# Editing a minibinder against a bacterial SCP2 domain

A methionine on one of the target's helices offered a long, flexible, greasy side chain for a binder to gather around. Next to it sat a phenylalanine, with a second methionine on a nearby helix and a lysine in an adjoining loop. The target was a bacterial SCP2 domain-containing protein, and the starting binder was a 72-residue minibinder. All structures and binding effects described here were computed, and none was measured.

Target sequence: MTAQQIFQEKITERLKERADKILAINSIYEFKVTGEASGDSIWTLDLTQPGGKISQGSGGQAKCTVTISVNDLSDIVEKKLNPQMAFMSGKLKVVGDMGLALKLGNIL

Starting binder: GKVLYEGDIFSEEYSLYFKVKEEDGKFKIFRSVYDNKKKKELYKGDLFPEMSASDKELLNEFIKMLEEVKNQ

In silico complex, binder last:
Amino acid sequence: MTAQQIFQEKITERLKERADKILAINSIYEFKVTGEASGDSIWTLDLTQPGGKISQGSGGQAKCTVTISVNDLSDIVEKKLNPQMAFMSGKLKVVGDMGLALKLGNIL
Amino acid sequence: GKVLYEGDIFSEEYSLYFKVKEEDGKFKIFRSVYDNKKKKELYKGDLFPEMSASDKELLNEFIKMLEEVKNQ
């Protein structure tokens, strides 16, 4: 899958399914997706609003920044890779708030 | 310092080592990651820059996650 398909289709659907848990997070994530032929892309997940808001690019407001390859992210959203194991092994590289890092399983 | 967790997590692709300790009112999480296929160390160092004593509940959640992954 492309990064755009992952965020616009899979993560968007996940945020709708888990709206109560997402609202409880009440924070902003930034994802840097690597490994695409078109180059790296940045995606902002603003969970401070009901239902969440996904936009392309950096707003500079994120408290948790995640770097992951498009292939590994595809594996996570397709249920082929456990997001906790991806975190433990370093496939998900996380910088910033630890509490937000631990809640990534609610998003992915 | 006091060691709160120390252990290995093995899979076909990676060999992981974690050490969680409390030192001078701070928590430290050390991680080592070895790539079994490439036979080389990928990462060695602290995960999340030094945590304070106020982060103890988050640290316990992290240790619980380590135990859950190990039992998979």

That first methionine was the target's Met88. The binder met it with Leu16 and Phe18 from its second strand and Phe62, Met65 and Leu66 from its helix. Other binder side chains covered the target's Phe87 and Met98, while the binder's Glu13 formed a salt bridge with the target's Lys91.

Each candidate was made from the best design so far, called the template, and compared with it. Edited residues always belong to the binder.

## Arg31Phe + Leu58Ile

Arg31Phe + Leu58Ile was predicted to be strongly deleterious. In the template, Arg31 on the third strand hydrogen-bonded to the backbone of the target's Phe87, and Leu58 on the helix rested against the target's Gly99. The candidate could not be placed reliably on the target. A phenylalanine side chain cannot donate that hydrogen bond, though either edit could have been responsible.

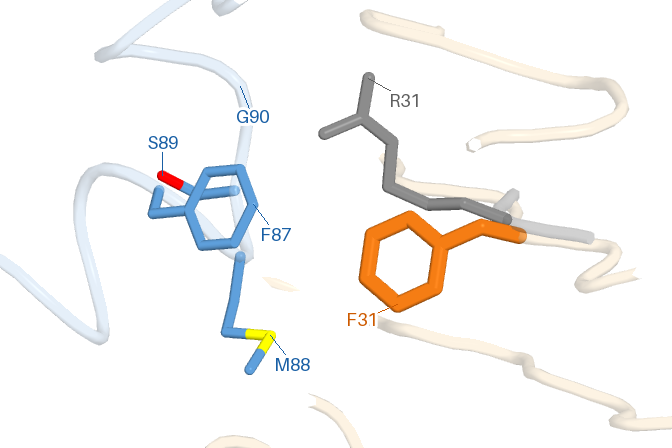
Arg31Phe overlaid on the template's pose near the target's Phe87, Met88 and Ser89, with the old side chain gray, the new one orange and target residues blue. Each close-up shows one of several predicted models, with close polar atoms joined by dashes; the text goes by what most predictions agree on, which may be fewer bonds.

## Val33Ile + Met65Tyr

The pairing of Val33Ile with Met65Tyr was computed to be highly unfavorable. Val33, on the third strand, had touched the target's Ser89, while the helical Met65 lay among the target's Gln84, Phe87, Met88 and Leu102. No dependable pose emerged. A rigid tyrosine may fit poorly where methionine can bend, but the enlarged side chain at position 33 was also a suspect.

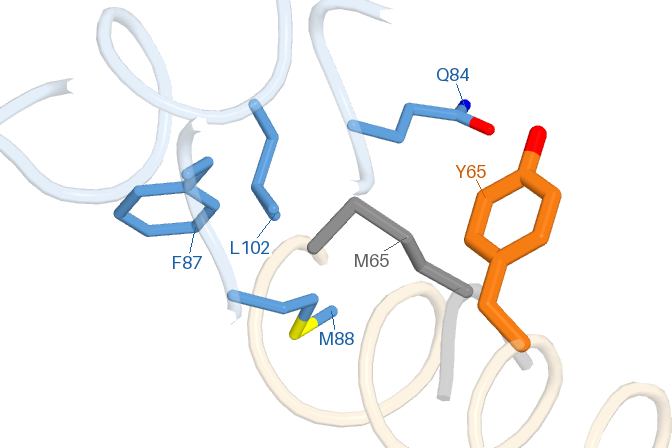
Met65Tyr on the template's pose, among the target's Gln84, Phe87, Met88 and Leu102.

## Arg31Ser + Phe48His

Together, Arg31Ser and Phe48His were predicted to diminish binding sharply, and the binder's position became uncertain. Serine was probably too short to reach the backbone that Arg31 had bonded to. On the fourth strand, histidine put a more polar ring where Phe48 had covered the target's hydrophobic Phe87, Met98 and Ala101. The two effects could not be separated.

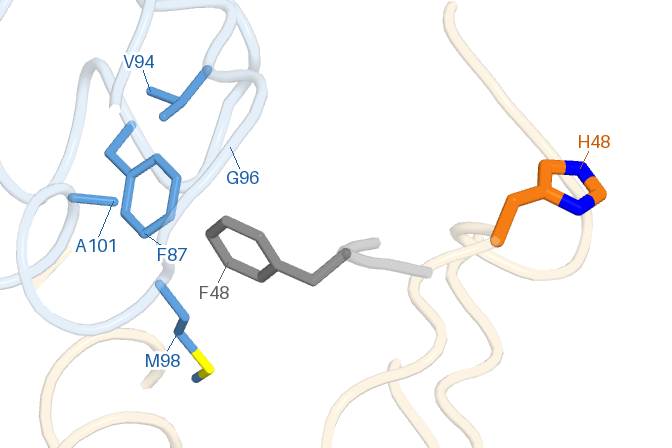
Phe48His superimposed on the template's pose beside the target's Phe87, Met98 and Ala101.

## Phe62Val

Phe62Val was computed to be unfavorable. From the helix, Phe62 had spanned the target's Phe87, Met88 and Met98, and with valine the model gave no trustworthy arrangement. The small, branched side chain probably left much of that hydrophobic patch uncovered, and it is also less suited to a helix.

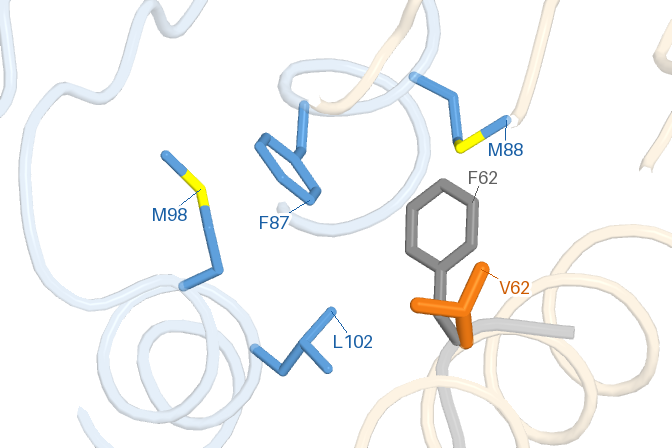
Phe62Val with the target's Phe87, Met88, Met98 and Leu102.

## Val33Ala + Phe62Tyr

Combining Val33Ala with Phe62Tyr was predicted to be very deleterious, leaving no credible pose. Alanine offered less surface to the target's Ser89 than valine had. Tyrosine kept the ring at position 62 but added a hydroxyl, which may be costly to bury among nonpolar side chains. Neither edit was tested alone.

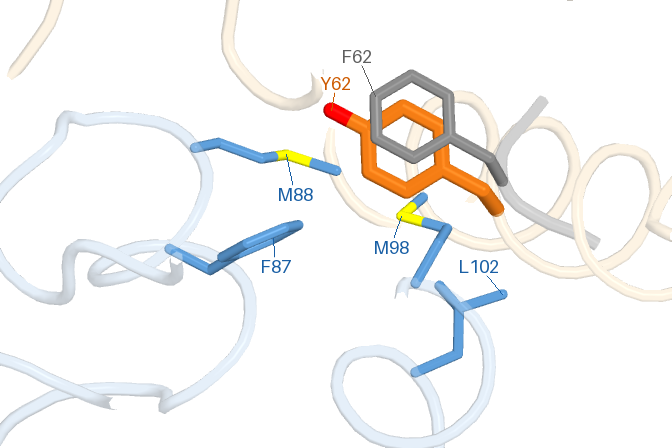
Phe62Tyr facing the target's Phe87, Met88, Met98 and Leu102.

## Leu16Ile

Leu16Ile was predicted to boost binding. Like leucine, isoleucine lay against the target's Met88 and Ser89, and elsewhere the salt bridge from the binder's Glu13 to the target's Lys91 disappeared, so the contacts did not explain the gain. Isoleucine branches close to the backbone and generally suits strands, which may have helped. The edit was carried into the template.

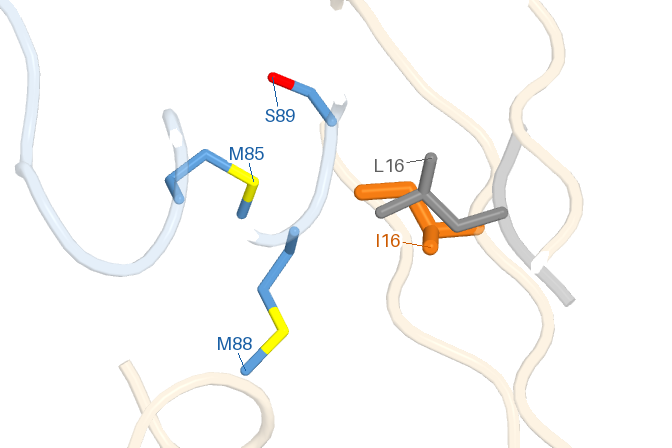
Leu16Ile next to the target's Met85, Met88 and Ser89.

## Phe48Trp

For Phe48Trp, the computed effect was unfavorable. Tryptophan kept phenylalanine's contacts with the target's Phe87, Met98 and Ala101 and added a hydrogen bond to the backbone of the target's Gly96. The contacts alone gave no reason for the setback, though the larger ring may have been awkward to accommodate. An extra hydrogen bond did not guarantee a better prediction.

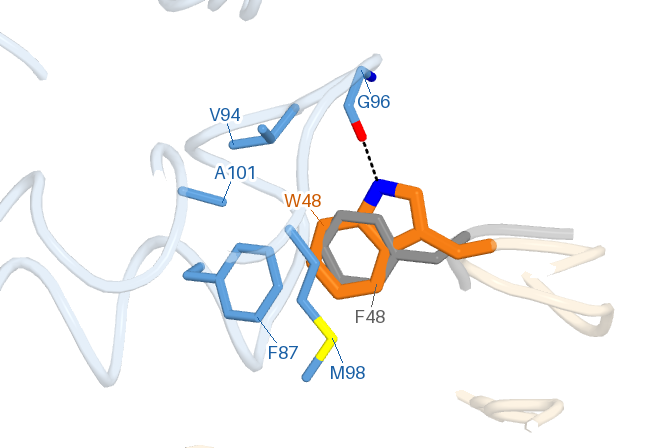
Phe48Trp near the target's Phe87, Gly96, Met98 and Ala101.

## Leu66Asp

Leu66Asp was predicted to diminish binding greatly. Leu66 had reached from the helix to the target's Met88, whereas the aspartate candidate had no convincing placement. Burying a negative charge against methionine would strip it of water without supplying a partner, a likely reason for the result.

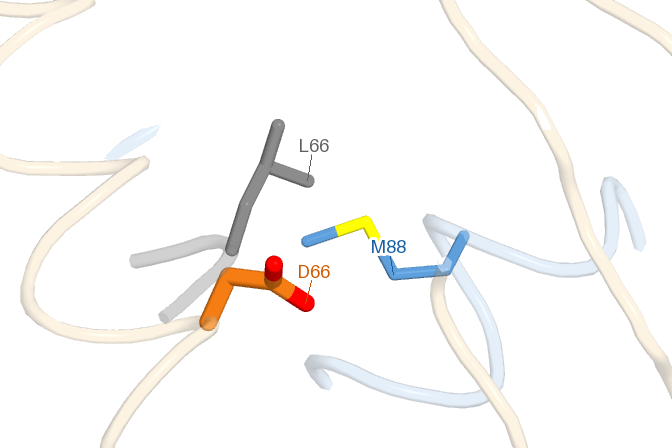
Leu66Asp laid onto the template's pose beside the target's Met88.

## Ile16Tyr + Leu58Phe

The double edit Ile16Tyr + Leu58Phe was computed to be strongly unfavorable. In this template, Ile16 touched the target's Met88 and Ser89, and Leu58 touched its Met98 and Gly99. With aromatic rings at both positions, the pose was no longer well defined. Crowding was plausible, but could not be assigned to either ring.

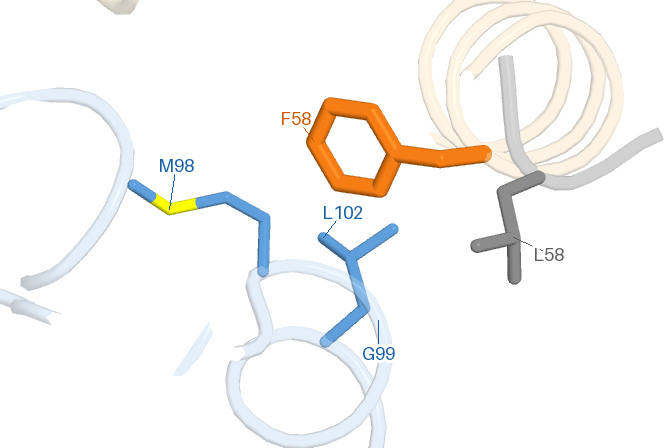
Leu58Phe with the target's Met98, Gly99 and Leu102.

## Arg31Ala

On its own, Arg31Ala was predicted to be severely deleterious, and no reliable complex was obtained. Alanine removed both the reach and the hydrogen-bonding group that had linked Arg31 to the backbone of the target's Phe87. This single edit showed that losing the arginine was enough to upset the predicted interface.

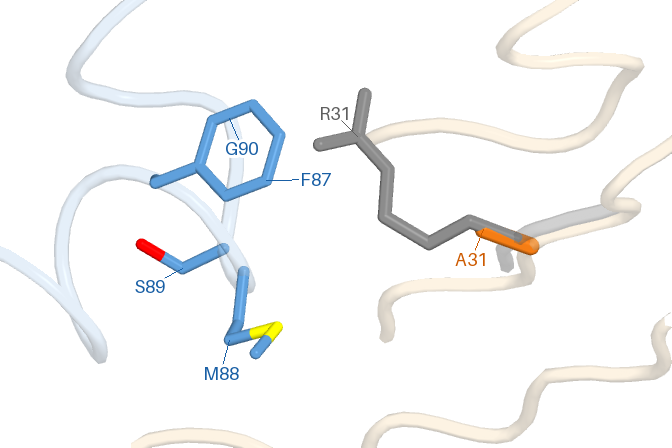
Arg31Ala overlaid on the template's pose near the target's Phe87, Met88, Ser89 and Gly90.

## Ile16Met + Arg31Pro

Ile16Met + Arg31Pro was computed to be very unfavorable, with the binder's placement unresolved. Methionine kept a hydrophobic side chain where Ile16 had met the target's Met88 and Ser89. Proline gave up Arg31's hydrogen bond and tends to disrupt strands. Losing arginine could have sufficed, so little could be concluded about methionine.

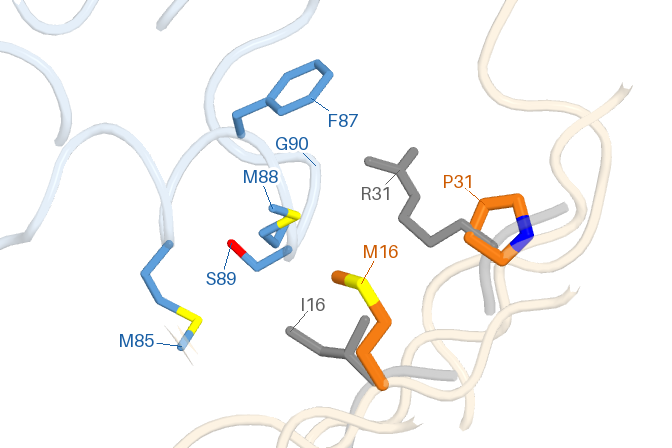
Ile16Met and Arg31Pro on the template's pose, with the target's Met85, Phe87, Met88 and Ser89.

## Phe18Leu + Phe62Lys

With Phe18Leu and Phe62Lys, binding was predicted to diminish steeply. Phe18 had lain against the target's Met88, and Phe62 in this template against its Phe87, Met98 and Leu102. The candidate yielded no secure pose. A charged lysine seemed a poor match for that oily patch, although the smaller side chain at position 18 may also have contributed.

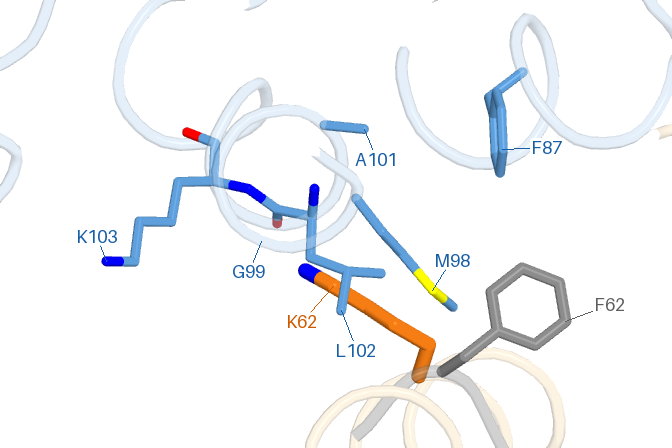
Phe62Lys superimposed on the template's pose near the target's Phe87, Met98 and Leu102.

## Arg31Leu

Arg31Leu was predicted to be highly deleterious, again without a dependable pose. Leucine supplied more bulk than alanine but still could not hydrogen-bond to the backbone of the target's Phe87. Taken with the other substitutions here, this suggested that the position needed arginine's length and polar tip together.

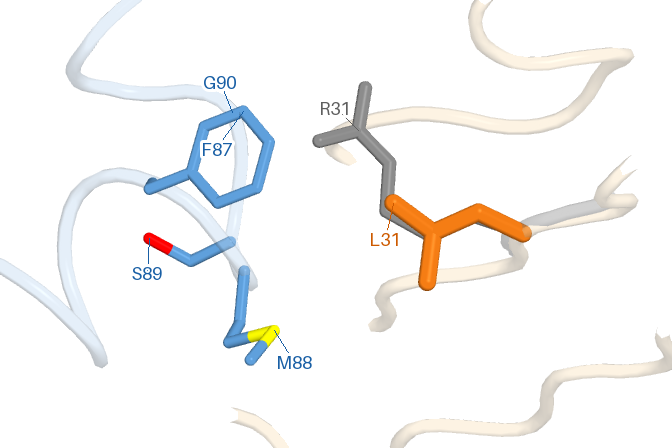
Arg31Leu laid onto the template's pose by the target's Phe87, Met88, Ser89 and Gly90.

## Leu66Val

Leu66Val was computed to be favorable. Valine retained leucine's contact with the target's Met88. Elsewhere, the binder's Ile9 and Ile16 gained contact with the target's Met85, and the binder's Tyr43 with the target's Ser89. Unlike aspartate, valine kept this spot nonpolar, and its smaller size may have let the binder settle differently. It joined Ile16 in the template.

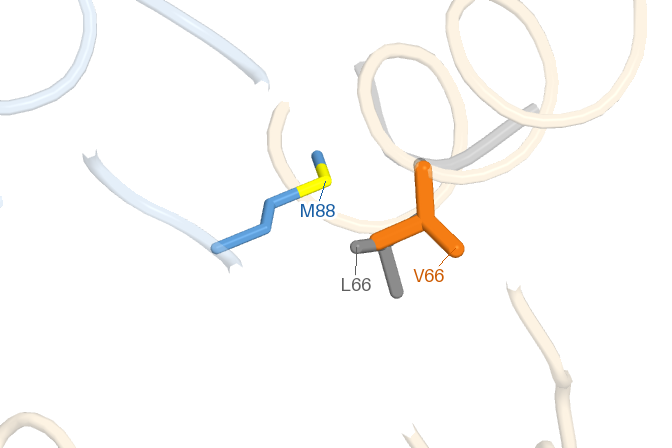
Leu66Val beside the target's Met88.

## Pro49Glu + Met51Phe

Pro49Glu + Met51Phe, both on the fourth strand, was predicted to be beneficial. Pro49 had made no consistent target contact, but glutamate lay against the target's Phe87 and Met98, presumably through its nonpolar stem. Phe51 took over methionine's contact with Met98.

The binder's Ile29 also reached the target's Met98, Arg31 moved its hydrogen bond from the backbone of Phe87 to that of Met88, and Ile9 and Ile16 lost touch with the target's Met85. Removing a strand proline or placing a ring against methionine could each have helped, and neither was isolated. Both edits entered the template.

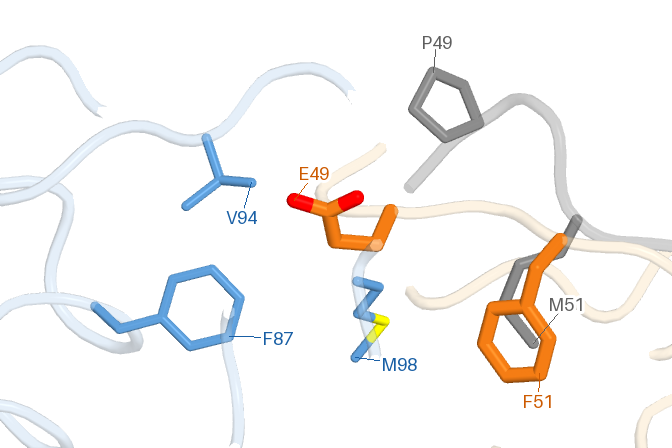
Pro49Glu and Met51Phe near the target's Phe87, Val94 and Met98, with the old binder laid onto the new pose.

## Ser15Asn + Lys64Asp

Ser15Asn + Lys64Asp was predicted to be roughly neutral. Neither position 15 on the second strand nor position 64 on the helix touched the target consistently, before or after, which probably explained the indifference. The template stayed as it was.

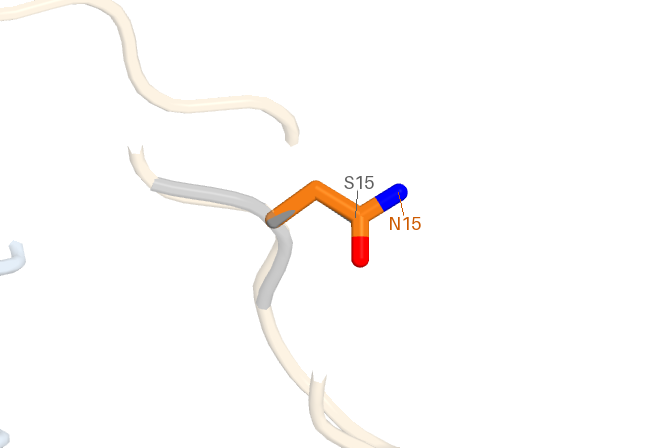
Ser15Asn, with no target residue close enough to be drawn.

## The resulting design

The best design carried Leu16Ile + Pro49Glu + Met51Phe + Leu66Val. Relative to the start, this combination was computed to be strongly favorable, and its interface was predicted with confidence.

Final binder: GKVLYEGDIFSEEYSIYFKVKEEDGKFKIFRSVYDNKKKKELYKGDLFEEFSASDKELLNEFIKMVEEVKNQ

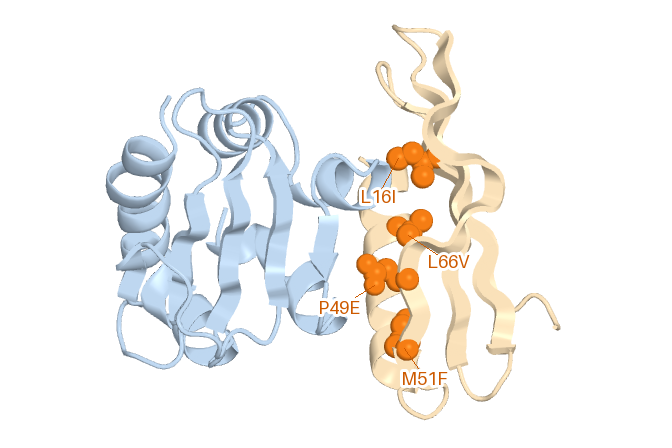
The whole final complex, with the target pale blue, the binder pale orange and side chains that differ from the start as orange spheres.

## What this target wants from a binder

The predictions favored hydrophobic cover over the target's Phe87, Met88 and Met98. In the final model, the binder's Ile9, Ile16, Phe18, Met65 and Val69 surrounded Met88, while Phe48, Glu49 and Met65 covered Phe87. The binder's Ile29, Glu49, Phe51, Leu58 and Phe62 gathered around Met98. At the edge, the binder's Glu13 and Tyr14 made a salt bridge and a hydrogen bond with the target's Lys91, though neither was tested by an edit.

The clearest predicted preference was for arginine at binder position 31, long enough to hydrogen-bond to the target's backbone at Phe87 or Met88. Phenylalanine was favored at 48 and 62, compact nonpolar side chains at 16 (isoleucine) and 66 (valine), and Glu49 and Phe51 as a pair. The predictions argued against replacing Arg31, enlarging Phe48, shrinking Phe62 or putting a negative charge beside the target's Met88.